The target is a Fis family transcriptional regulator from Pseudomonadota.

Target sequence: MTNQMSRKSSSRSRPPLGKSMLLPLPLARIRSLSLEHHLALETITSGHGNVDLLVCLLKAVYTAWYLREEMPAGACSRLFQHAEAALERCIARAERGEAWEMLDADKSAIEKVLLLHDKQLATVPAHRFLMALDSLNHFAVGGLKSPIPPLTCSDQH

Starting nanobody, numbered sequentially along the chain: QVQLQESGGGLVQAGGSLRLSCVASGRLSSKDILVWFRQAPGKERKFVAAILDEATKYAESVKGRFTISRDNAKNTVHLQMNSLKPEDTAVYYCHSRELLTGEKYWGKGTQVTVSS

In silico complex, binder last:
Amino acid sequence: MTNQMSRKSSSRSRPPLGKSMLLPLPLARIRSLSLEHHLALETITSGHGNVDLLVCLLKAVYTAWYLREEMPAGACSRLFQHAEAALERCIARAERGEAWEMLDADKSAIEKVLLLHDKQLATVPAHRFLMALDSLNHFAVGGLKSPIPPLTCSDQH
Amino acid sequence: QVQLQESGGGLVQAGGSLRLSCVASGRLSSKDILVWFRQAPGKERKFVAAILDEATKYAESVKGRFTISRDNAKNTVHLQMNSLKPEDTAVYYCHSRELLTGEKYWGKGTQVTVSS
């Protein structure tokens, strides 16, 4: 019987959602995120990239992956798998000290996910977006592998 | 097809100001990303400022001195450059990408020279 310290002390538990968390992020924040993501791609493909920009894009792709169920039908795993592979090819070239150029197909694959993510940011409630970020953080701490499943050969049947 | 043309460059003394303009021959949209890059003699092209919709971003070396803005009615993007330094000397390039199609466009550049 303890405890009467009690419930007031336990008020540090998670608060209920405020009404703002049921709406998308503020418009200014959404615009800033979109600019950050698209600018990272433009900077890399214009020959002036760095690893932080690649990490920025990879985080955007993984966040979009965690939000994929919030979208209308049509967002399949292959979209995300192609964008991740494109970024990993670019990371591998950067680690070897090679040019920052990116194949047109690789750039297009990343762009498609960034455009999908712009739609997610405009429609997904803020608490779901924050949950996606939490999921990304827990995955990064807990594992070496991508959160996106490897490309299966579909059933080849 | 969109074509971009920069103007407003020239010679200016350190501490001075210049206003660059980038005029598009086709319609610009708030959904197009517009970027100013610059290239100093013998150096690689570097990011300066970008605008997408109402969001803006600046390189650290120009924050507080440069301001990017867009006038969609005139299909024009501006770069206001204040407190210019000799290190700002470069050819300034306007670049855009239409997000829906992925089409990219570059202007031919305008020279900015900051003396003394």

All structures and binding outcomes here are computed predictions, with no measurement behind them.

The first mutant is D53A+E54S+A55P+R97Q. In the binder's CDR2, D53 and E54 form salt bridges with target R31, while A55 lies against target R31 and L35. In CDR3, R97 hydrogen-bonds to target H38 and pairs with target E42 and E111. With these substitutions, predicted affinity falls sharply. No reliable bound arrangement emerges, so the starting design is kept. Losing charge pairs in both loops is a plausible cause, although proline may also distort CDR2.

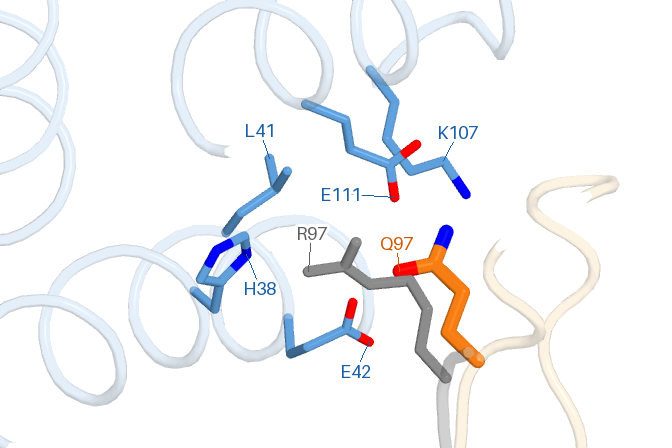
R97Q is laid onto the earlier pose near target H38, L41, E42, K107 and E111, with the old side chain gray, the new one orange and target residues blue. These views use one predicted model apiece and draw its polar contacts as dashes; a bond that most other predictions lack is treated as absent in the text.

In I33K+T56I, the substitutions replace CDR1's I33, which nestles among target L35, H38, L39 and E42, and CDR2's T56, which only grazes target L35. Predicted binding under this pair is severely impaired, and the binder cannot be placed with confidence. Burying a lysine's charge beside leucines is probably costly even with a glutamate nearby, but T56I may share the blame.

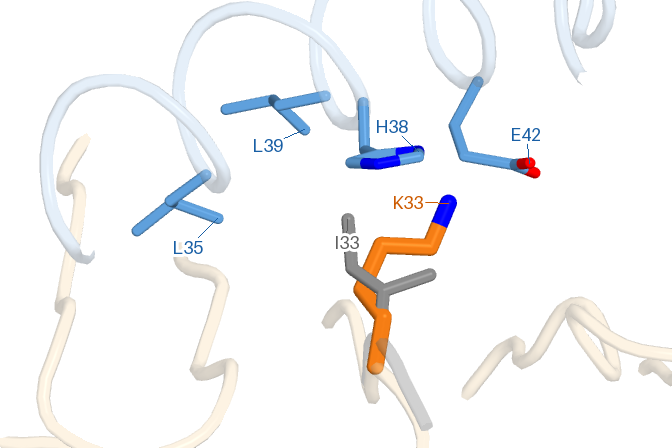
I33K is laid onto the earlier pose among target L35, H38, L39 and E42.

The mutant I33A+L52Y+K57R+R97H alters I33 and R97 along with two CDR2 residues: L52, which rests on target S34 and L35, and K57, which lies along target L35 and L39. If the binder takes on all four, its engagement will likely be much weaker. The new contacts are uncertain. Alanine offers less nonpolar surface, histidine is short and mostly uncharged, and tyrosine and arginine add bulk, any of which could spoil the fit.

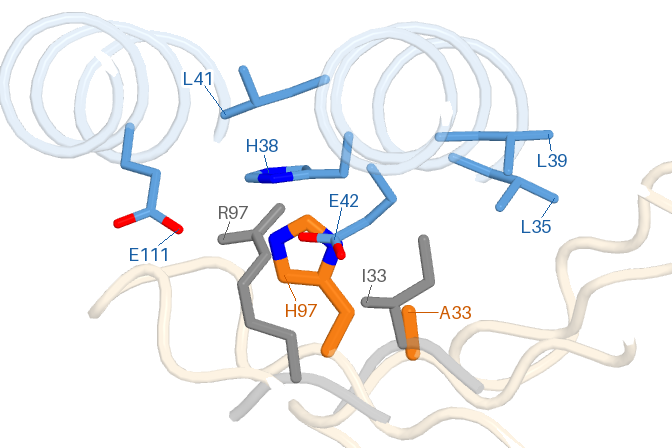
R97H and I33A are laid onto the earlier pose beside target L35, H38, L39, L41, E42 and E111.

L99T+L100P changes neighbours in CDR3, where L99 leans on target H38 and L100 has no steady partner. Through these substitutions, predicted affinity rises. T99 now sits against target L115, which P100 also brushes. The shifted contact, or a loop stiffened by proline, may account for the gain. Both substitutions are carried forward in the best design so far.

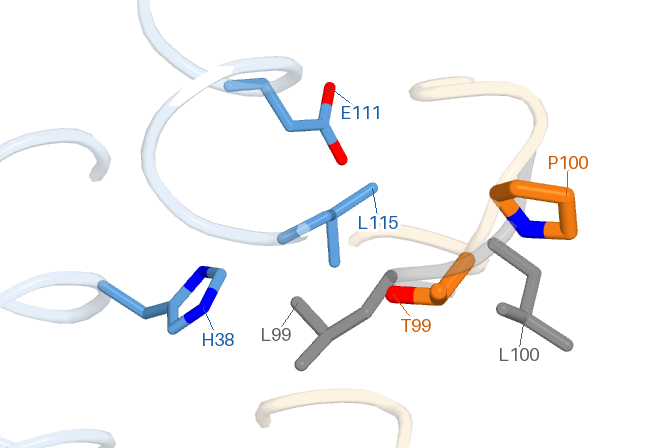
L99T and L100P appear with target H38, E111 and L115.

R97S+T99Y replaces the arginine that engages target H38, E42 and E111 and the threonine that meets target L115. Binding under these substitutions is predicted to be greatly impaired, with no dependable pose. Serine has neither the reach nor the charge to pair with the glutamates, which is a likely cause, though the bulky tyrosine may contribute.

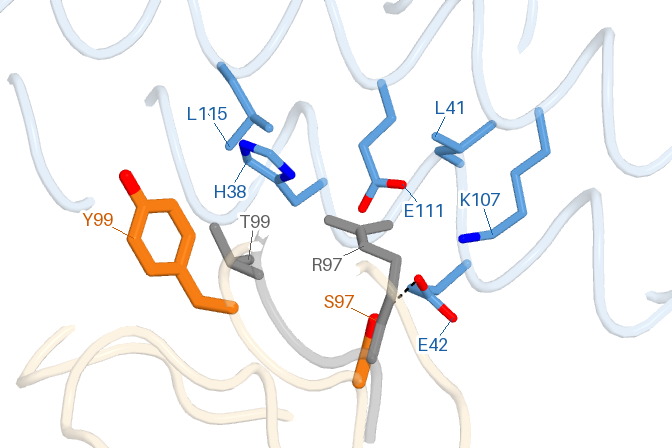
R97S and T99Y appear with target H38, L41, E42, K107, E111 and L115.

L52M+A55T acts on CDR2, where L52 now touches target S34, L35 and H38, and A55 touches target R31 and L35. If the binder adopts this pair, its engagement is expected to drop steeply. The complex is too uncertain to supply new contacts. Methionine is more flexible than leucine and threonine is larger than alanine, so either might disturb a close fit against the target helix.

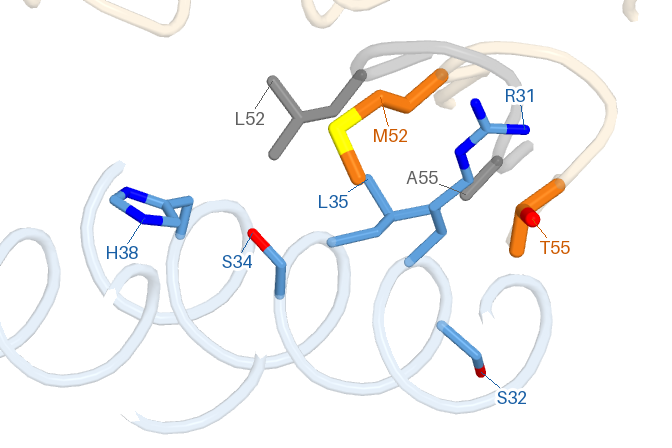
L52M and A55T appear with target R31, S32, S34, L35 and H38.

L52H+E98R+T99K+K104Y combines a change at that same leucine with three in CDR3. There, E98 skims target E111, T99 meets target L115, and K104 lies against the like-charged target K107. So modified, the binder loses much of its predicted affinity and finds no clear placement. A polar ring at position 52 could weaken nonpolar packing, and added positive charge could rearrange CDR3, but these effects cannot be separated.

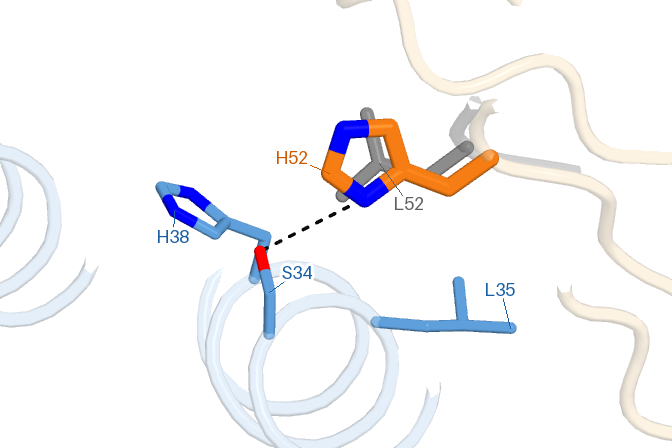
L52H appears with target S34, L35 and H38.

R97Y+P100L exchanges the arginine facing target H38, E42 and E111, together with the proline that brushes target L115. Modelled binding under this pair is heavily impaired, and no trustworthy contacts can be assigned. Since the starting design accommodates leucine at position 100, suspicion falls mainly on tyrosine, which cannot form salt bridges with the glutamates.

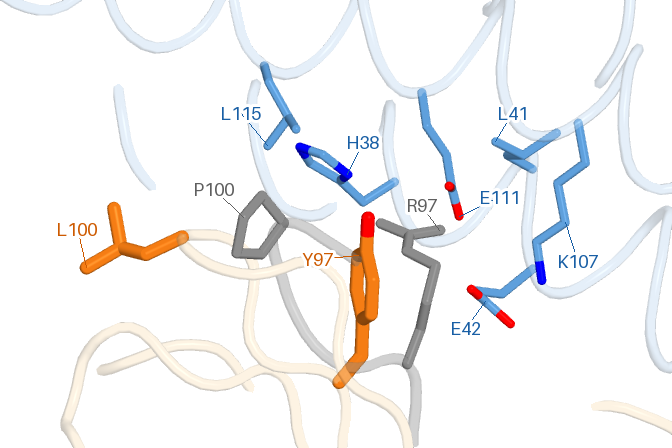
R97Y and P100L appear with target H38, L41, E42, K107, E111 and L115.

L52V+K104A shortens the leucine on target S34, L35 and H38 and the lysine beside target K107. If the binder takes on both, its engagement will likely be far poorer. No convincing complex results, despite the removal of a like-charge pairing. Valine may fail to fill the space that leucine occupies, or the positive charge at position 104 may be useful near the target's glutamates.

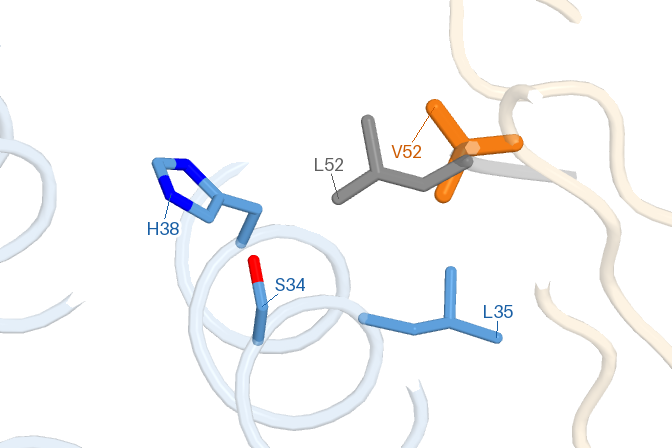
L52V appears with target S34, L35 and H38.

I33L+K104R reshapes the side chain amid target L35, H38, L39 and E42, and replaces the lysine next to target K107. Through this pair, predicted affinity rises markedly. L33 keeps contact only with target H38 and E42, while R104 forms salt bridges with target E42 and E111, although it remains near K107. Elsewhere, binder K57 gains packing against target L35, and binder R97 loses its packing against target E111 but keeps that salt bridge. The new charge pairs are the most evident explanation, though leucine's shape may also help. This mutant becomes the best design so far.

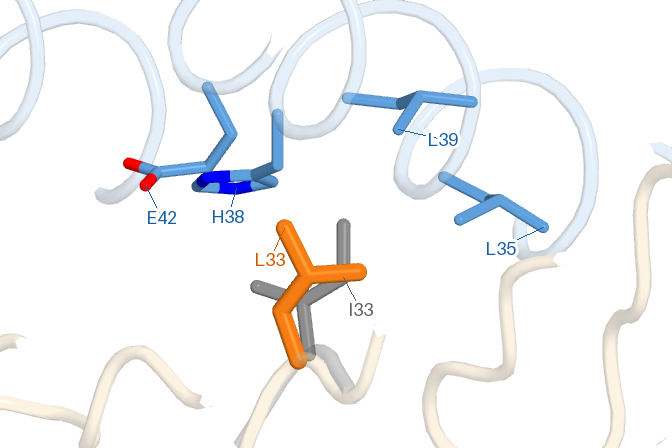
I33L appears with target L35, H38, L39 and E42.

In K57Q+R97K+E98N+E103Q, the outgoing K57 lies along target L35 and L39, and R97 engages target H38, E42 and E111. Binder E98 and E103 make no lasting contact. Computed binding under these substitutions is improved. Q57 retains the contacts with both leucines, and K97 pairs with both target glutamates while giving up the hydrogen bond to target H38, against which binder T99 now rests. Removing negative charge from CDR3 may ease its approach to this acidic patch, though no substitution is tested alone. All four are carried forward.

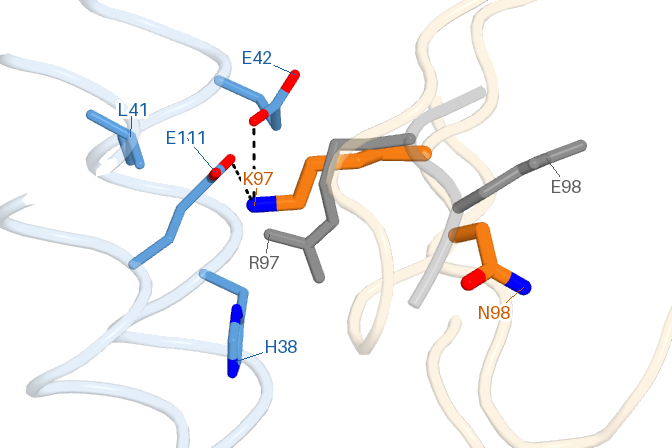
R97K and E98N appear with target H38, L41, E42 and E111.

D53F+T56G replaces an aspartate paired with target R31 and a threonine at the edge of target L35. If the binder takes on these changes, its engagement will likely stay about the same. F53 lies against target R31 without a salt bridge, and binder K97 gains a hydrogen bond to target H38. Packing is lost between binder L33 and target E42, and between binder E54 and target R31. An aromatic ring can associate favorably with arginine, so gains may offset losses. The best design so far is unchanged.

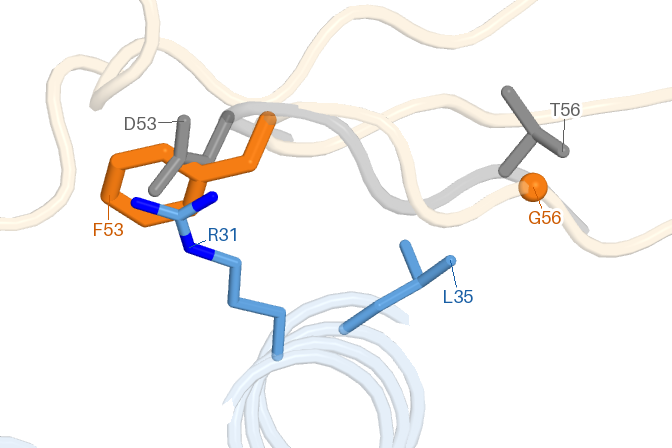
D53F and T56G appear with target R31 and L35.

S29T+T99I involves a CDR1 serine with no stable target contact and the threonine resting on target H38. With the binder so modified, predicted affinity holds steady. T29 remains unengaged, I99 keeps the histidine contact, and binder K97 gains packing against target E111. The hydroxyl at position 99 therefore seems dispensable. Neither substitution is retained.

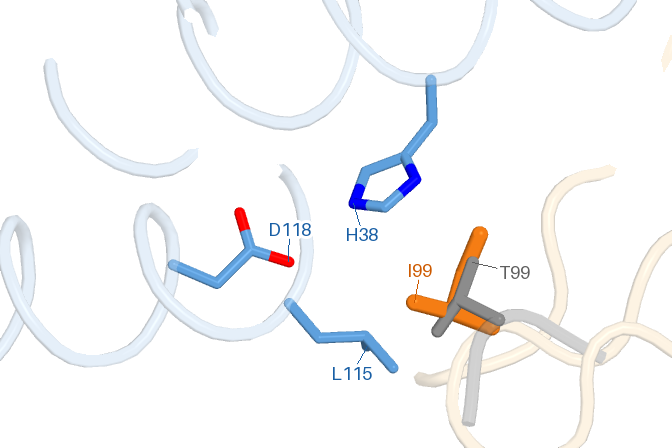
T99I appears with target H38, L115 and D118.

V35L+A50W enlarges two binder residues, in CDR1 and CDR2, that both touch target L39. Binding under this pair is predicted to be severely impaired, and the binder's position becomes uncertain. The small original side chains probably leave room for the target's leucine, whereas larger ones, particularly tryptophan, could crowd it out.

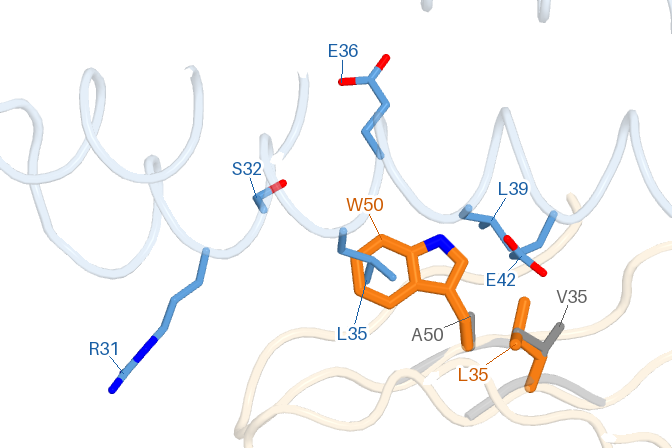
Binder substitutions A50W and V35L are laid onto the earlier pose near target R31, S32, L35, E36, L39 and E42.

K97R+P100L restores two starting residues, replacing the lysine paired with target E42 and E111 and the proline grazing target L115. If the binder takes them back, its engagement will likely be preserved. R97 hydrogen-bonds to target H38 and touches both glutamates, but forms a salt bridge only with E42, while L100 grazes target L115 as proline does. Either basic residue apparently serves at position 97, and proline seems inessential in this background. The pair is not adopted.

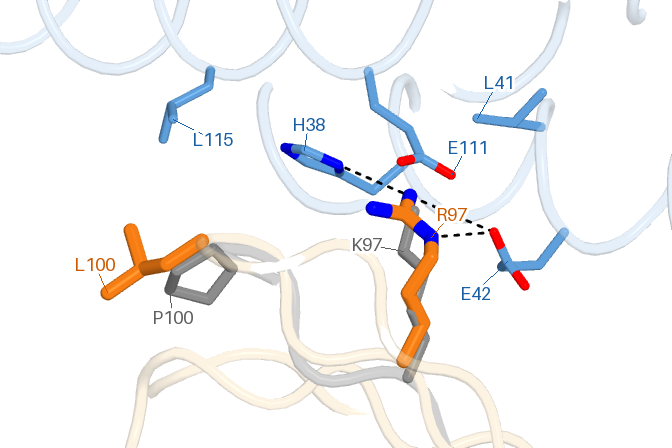
K97R and P100L appear with target H38, L41, E42, E111 and L115.

The best design overall carries I33L+K57Q+R97K+E98N+L99T+L100P+E103Q+K104R. It has a confidently modelled interface and is predicted to bind far better than the starting nanobody.

Final sequence: QVQLQESGGGLVQAGGSLRLSCVASGRLSSKDLLVWFRQAPGKERKFVAAILDEATQYAESVKGRFTISRDNAKNTVHLQMNSLKPEDTAVYYCHSKNTPTGQRYWGKGTQVTVSS

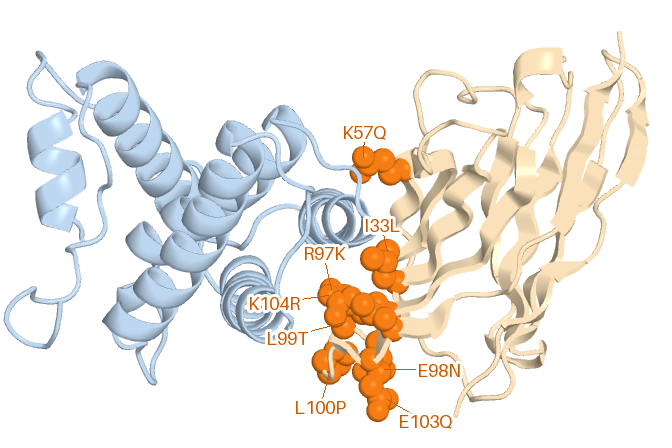
The whole final complex is shown with the target pale blue, the binder pale orange and the side chains that differ from the start as orange spheres.

Against this largely helical site, the predictions favor a CDR3 that brings positive charge to target E42 and E111. That means lysine or arginine at binder position 97 and arginine at 104, supported by a hydrogen bond from H95, with neutral residues at 98 and 103. Threonine or isoleucine suits position 99, and proline or leucine suits 100. In CDR2, D53 and E54 complement target R31, although phenylalanine at 53 is tolerated alongside T56G.

Between these charged regions, the predictions favor close, mostly nonpolar packing. Binder L33 meets target H38 and E42; binder L52, A55 and Q57 cover target L35; and binder V35, F47 and A50 surround target L39. Framework residues F37 and W106 extend the interface to target S46, and binder E44 reaches target H48. The changes to avoid are removing the positive charge at 97, replacing L52, placing lysine or alanine at 33, and enlarging binder positions 35 and 50 together, bearing in mind that each warning comes from mutants with more than one substitution.